Redesigning a nanobody against a Mut7-C RNAse domain-containing protein

The target is a Mut7-C RNAse domain-containing protein from Myxococcia.

Target sequence: MPSRNPLPPLLVDRMLGRLARWLRLLGADAEARADRGDDELLARLRGTGRTFVTRHRRRAARLAGLGLPVLLLAADDLGGQLRETFARHALPPPELRFTRCGRCNALLRPVDPGEAAAWVPPHVARTQHRFARCPRCGRIYWPATQPQRFARDLERFLGPGRP

Starting nanobody, numbered sequentially along the chain: QVQLVESGGGLVQAGGSLRLSCAASGRIFSEMNFGWFRQAPGKERESVAAIRPIPGPTHYADSVKGRFTISRDNSKNTVYLQMNSLKPEDTAVYYCAARLIRERPTPDGTIYWGQGTQVTVSS

All structures here, and all verdicts on binding, are computed rather than measured.

The first design swaps the nanobody's glycine 35 to lysine in CDR1 and proline 105 to leucine in CDR3, and predicted affinity declines sharply. Gly35 grazes the target's Trp119, while Pro105 has no steady partner. The variant cannot be placed on the target with confidence. A long, charged side chain may not fit beside the tryptophan, though the effects of the swaps cannot be separated.

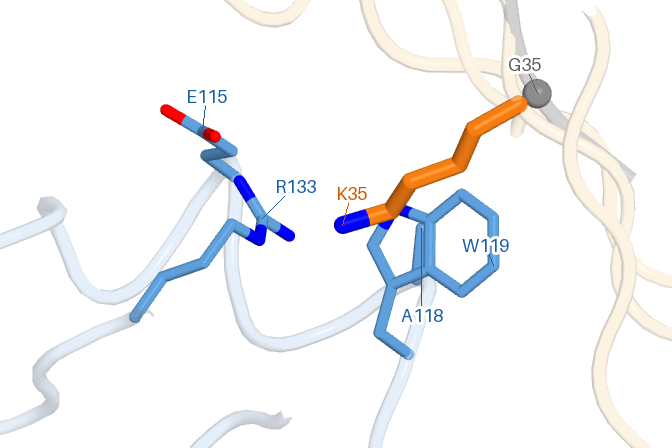
Glycine 35 to lysine, laid onto the earlier pose, with the old residue gray, the new one orange and target residues Glu115, Ala118, Trp119 and Arg133 blue. Only one of the repeated predictions is pictured each time, with dashes for its possible hydrogen bonds; only those that persist from model to model count as bonds in the text.

Made from the starting sequence again, a design with arginine 52 to proline in CDR2 and proline 107 to asparagine in CDR3 is predicted to bind worse. Arg52 hydrogen-bonds to the backbone of target Ala117, whereas Pro107 makes no lasting contact. No reliable pose emerges. Proline cannot donate that hydrogen bond, which makes position 52 the likelier cause.

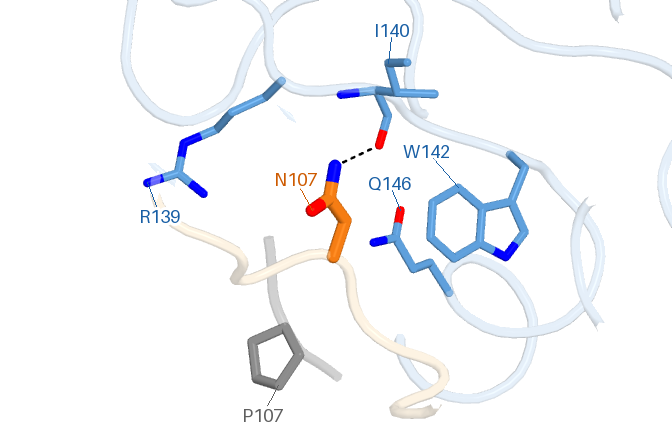
Proline 107 to asparagine, with target residues Arg139, Ile140, Trp142 and Gln146.

Swapping asparagine 33 to threonine in CDR1 gives a binder expected to be tighter than the start. Thr33 keeps the hydrogen bond to the backbone of target Ala118 and adds packing against Ala118 and Trp119, plausibly because it carries a methyl group beside its hydroxyl. The nanobody's Arg52 now also bonds to the Ala118 backbone and its Asp108 forms a salt bridge with target Arg21, although its Glu44 leaves target Pro135. This becomes the running best.

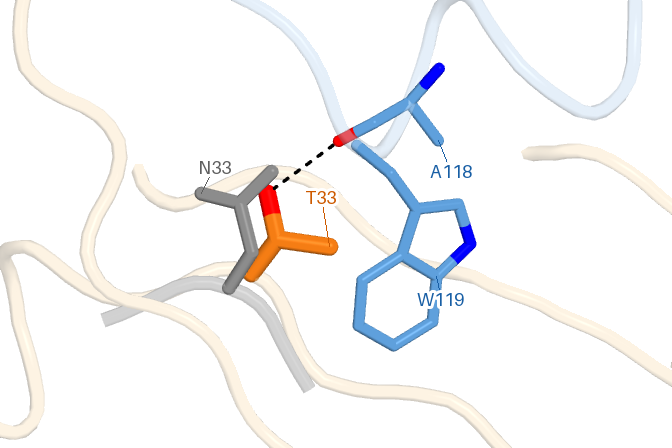
Asparagine 33 to threonine, with target residues Ala118 and Trp119.

With proline 105 to glutamate in CDR3, computed affinity holds steady. The proline has no regular contact, and the glutamate only brushes target Pro121, so the new charge seems to have little to work with. The swap is not kept.

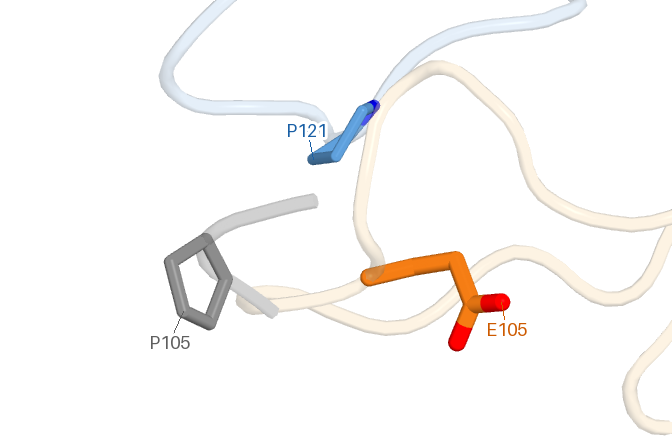
Proline 105 to glutamate near target Pro121, with the old binder laid onto the new pose.

A design combining glycine 35 to glutamine with arginine 99 to threonine is predicted to bind far worse. In the running best, Arg99 in CDR3 lies against target Trp119 and hydrogen-bonds to its backbone, and Gly35 lightly touches the same residue. Threonine may be too short to replace the arginine and glutamine too large to replace the glycine, but the variant has no dependable pose to check this against.

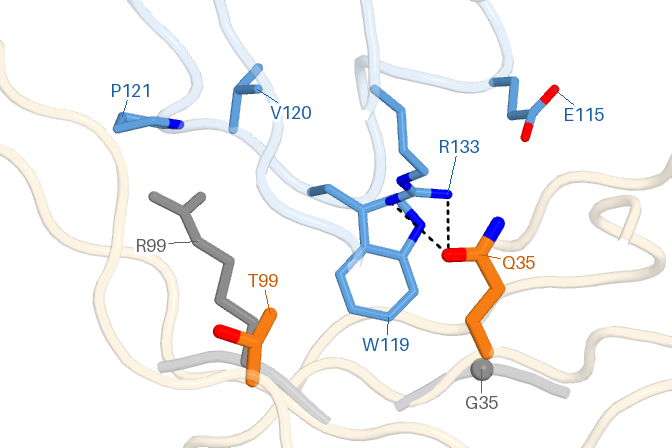
Glycine 35 to glutamine and arginine 99 to threonine, with target residues Glu115, Trp119, Val120, Pro121 and Arg133.

Trimming isoleucine 111 to valine in CDR3 gives a binder modelled as far tighter than the running best. Both side chains rest on target Gly138, so the local contact does not explain the gain. Elsewhere, framework Arg45 gains hydrogen bonds to the backbone of target Pro135 and Arg136, while the nanobody's Asp108 loses its links to target Arg21 and Arg139. Perhaps the smaller residue lets the framework settle closer. Val111 is carried forward with Thr33.

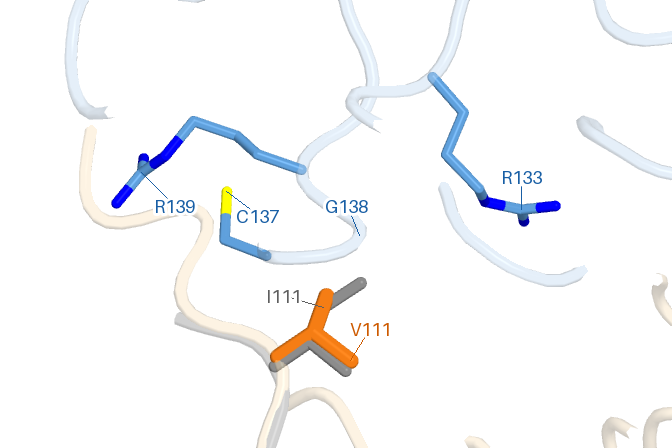
Isoleucine 111 to valine, with target residues Arg133, Cys137, Gly138 and Arg139.

For glutamate 103 to glutamine in CDR3, predicted affinity is about unchanged. Glu103 skims target Pro121, Pro122 and His123, and glutamine skims only Pro121. The charge appears to matter little in this setting, and the glutamate stays.

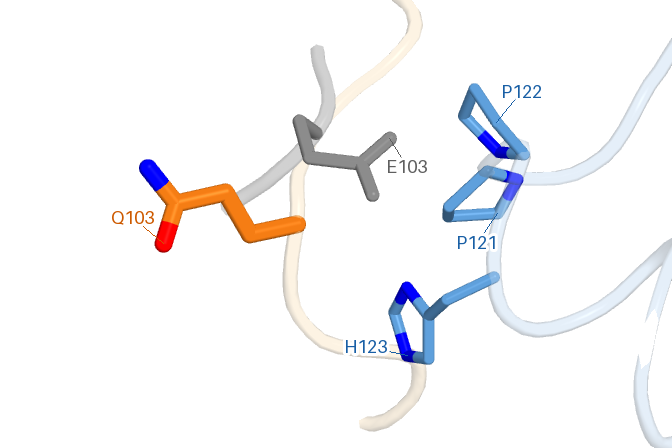
Glutamate 103 to glutamine, with target residues Pro121, Pro122 and His123.

The threonine 110 to tryptophan variant, also in CDR3, is computed to bind far worse. Thr110 makes only glancing contact with target Arg139, and with tryptophan there is no convincing pose. The rigid indole may crowd the interface or disturb the loop.

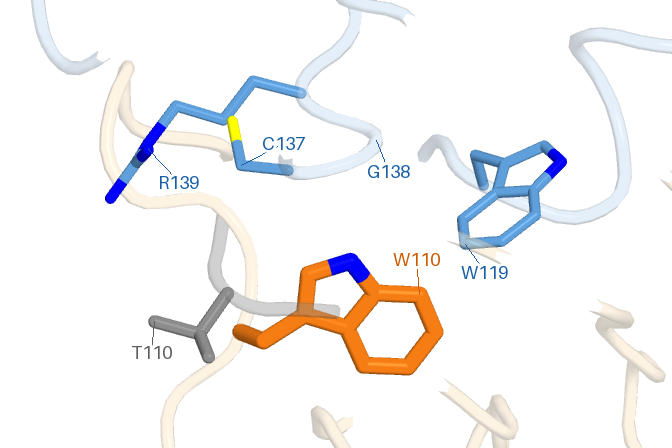
Threonine 110 to tryptophan, with target residues Trp119, Cys137, Gly138 and Arg139.

Changing glutamate 103 to asparagine leaves the nanobody predicted to be on par with the running best. The shorter side chain gives up the faint contacts with target Pro121, Pro122 and His123 at no evident cost, which agrees with the glutamine result. This swap is also set aside.

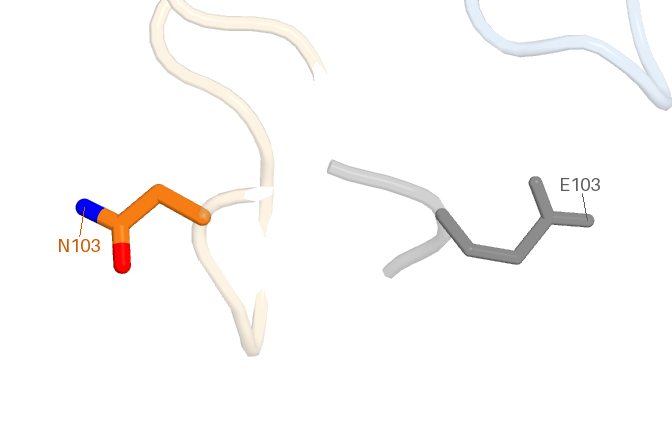
Glutamate 103 to asparagine, with the old binder laid onto the new pose and no target residue near enough to draw.

For histidine 59 to phenylalanine in CDR2, modelled affinity stays level. Histidine sits against target Gly114 and Glu115, and phenylalanine against Glu115 alone. The nanobody's Ser47 gains a hydrogen bond to that glutamate and its Pro105 meets target His123, without net benefit. Either ring seems adequate, and His59 remains.

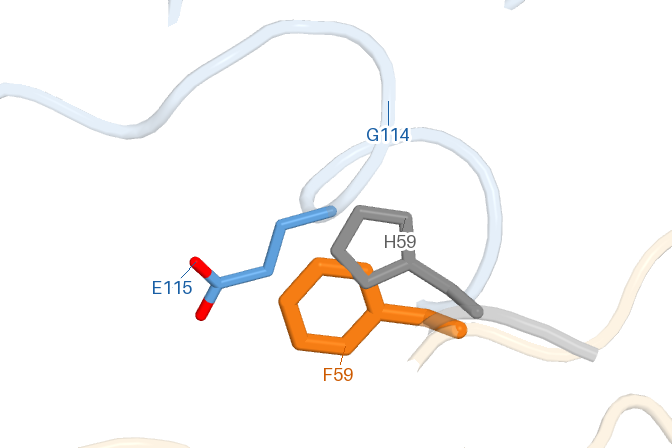
Histidine 59 to phenylalanine, with target residues Gly114 and Glu115.

A design with isoleucine 101 to valine and threonine 110 to arginine, both in CDR3, is predicted to bind better. Val101 preserves the packing against target Trp119 and Val120, and Arg110, like the threonine, hardly touches target Arg139. Nearby, the nanobody's Asp108 regains its backbone hydrogen bond to Arg139. The loop may sit more favorably, but neither swap can take the credit alone. Both enter the running best.

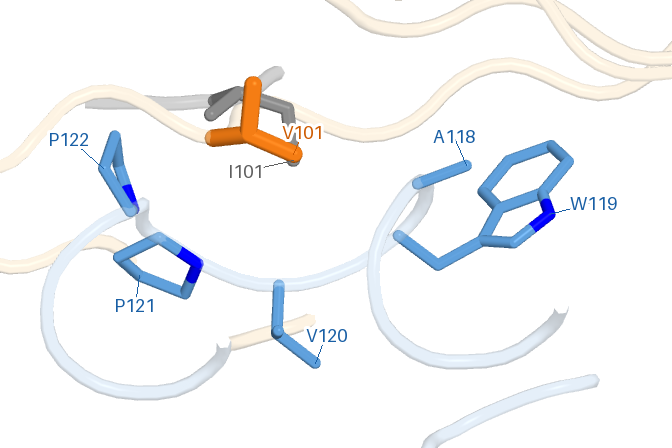
Isoleucine 101 to valine, with target residues Ala118 through Pro122.

Swapping alanine 97 to methionine at the base of CDR3 gives a binder expected to be far looser. Alanine already touches target Trp119, and methionine keeps that contact while reaching Gly138. The nanobody's Pro105 also picks up target Trp142. However, its Arg45 loses the bond to target Pro135, and its Ser47 and Glu103 come away from target Glu115 and Pro122, respectively. The extra bulk probably shifts the whole fit.

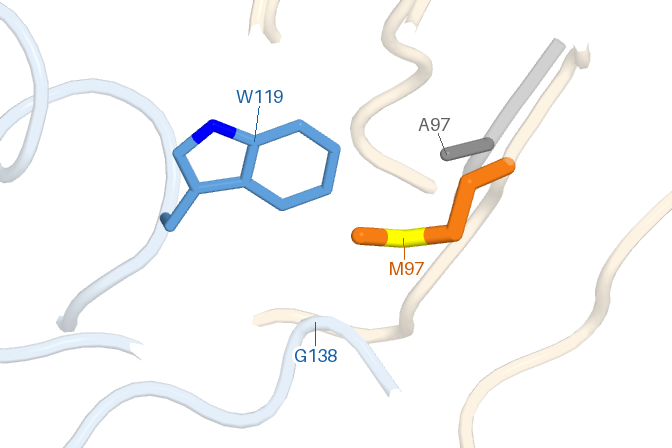
Alanine 97 to methionine, with target residues Trp119 and Gly138.

With threonine 33 to histidine, predicted affinity falls steeply. Histidine retains the bond to the target's Ala118 backbone and the packing against Ala118 and Trp119, and the nanobody's Val101 gains contact with target Pro121. But its Arg52 loses hydrogen bonds to the backbone of target Ala118 and Val120, and its Ser47 parts from target Glu115. The ring seems to hold its place at the expense of other residues.

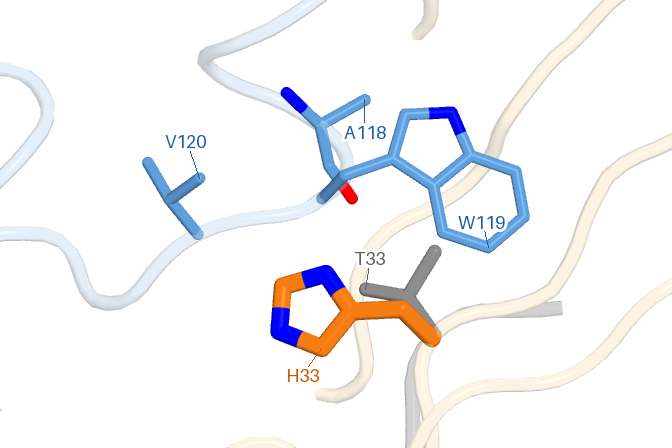
Threonine 33 to histidine, with target residues Ala118, Trp119 and Val120.

The glycine 35 to serine variant is modelled as binding far worse. Serine presses on target Trp119 where glycine only grazes it. The nanobody's Val111 also reaches that tryptophan and its Pro107 meets target Gln146, but Ala50 and Ala97 lose their hold on Trp119, and Glu103 loses its bond to the backbone of target His123. This swap isolates position 35 and suggests that the tryptophan needs the space glycine leaves, which also fits the lysine and glutamine designs.

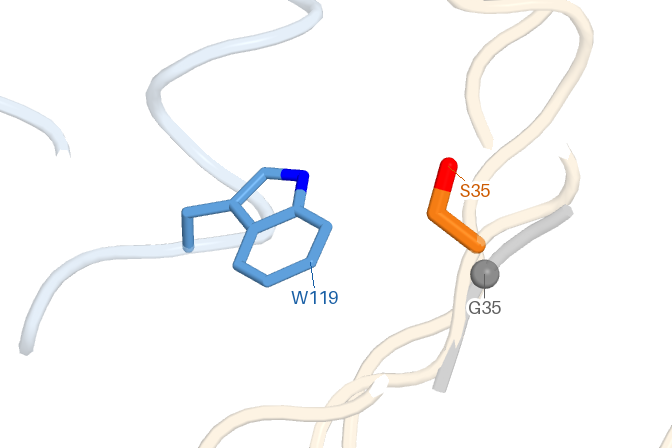
Glycine 35 to serine, with target Trp119.

Changing arginine 110 to phenylalanine gives a binder predicted to be far looser than the running best. Arg110 just brushes target Arg139, and the variant has no trustworthy pose. Since tryptophan also fares badly while threonine and arginine are accommodated, the trouble is probably a rigid aromatic ring more than length.

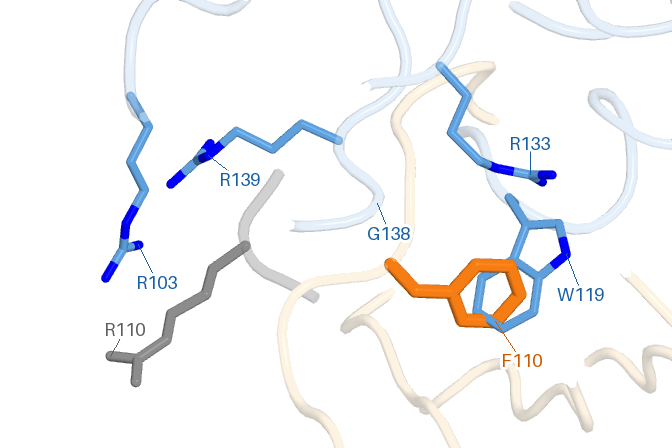
Arginine 110 to phenylalanine, laid onto the earlier pose, with target residues including Trp119, Arg133, Gly138 and Arg139.

The best design overall carries asparagine 33 to threonine, isoleucine 101 to valine, threonine 110 to arginine and isoleucine 111 to valine. It is predicted to bind far better than the start, and its interface is modelled with confidence.

Final sequence: QVQLVESGGGLVQAGGSLRLSCAASGRIFSEMTFGWFRQAPGKERESVAAIRPIPGPTHYADSVKGRFTISRDNSKNTVYLQMNSLKPEDTAVYYCAARLVRERPTPDGRVYWGQGTQVTVSS

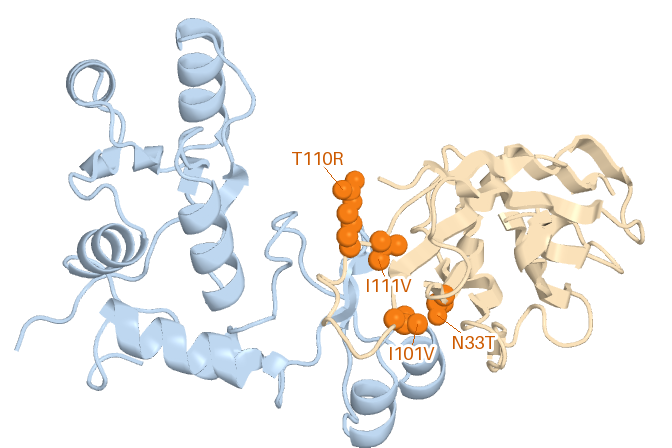
The final complex, with the target pale blue, the nanobody pale orange and the side chains that differ from the start as orange spheres.

The predictions favor a binder that surrounds the target's Trp119 without crowding it. The nanobody's Thr33, Phe37, Ala50, Ala97, Arg99 and Val101 all lie against that residue. Small side chains do best at several positions: glycine at 35, alanine at 97, threonine at 33, where it both packs and hydrogen-bonds, and valine at 111, against target Gly138.

Around this core, the favored design grips the target's backbone through hydrogen-bond donors. Its Arg52 reaches Ala117, Ala118 and Val120, its Arg99 reaches Trp119, its Arg45 reaches Pro135 and Arg136, and its Trp113 reaches Cys137. Framework Glu44 adds a salt bridge to target Arg109. None of these nanobody residues is swapped alone, so their importance is inferred mainly from the structure. Positions 59, 103 and 105 tolerate the single swaps tried.

The predictions argue against any side chain at 35, added bulk at 33 or 97 and aromatic rings at 110, and less certainly against removing Arg52 or Arg99. On this target, a new contact appears to be a poor trade when it displaces the existing packing and backbone hydrogen bonds.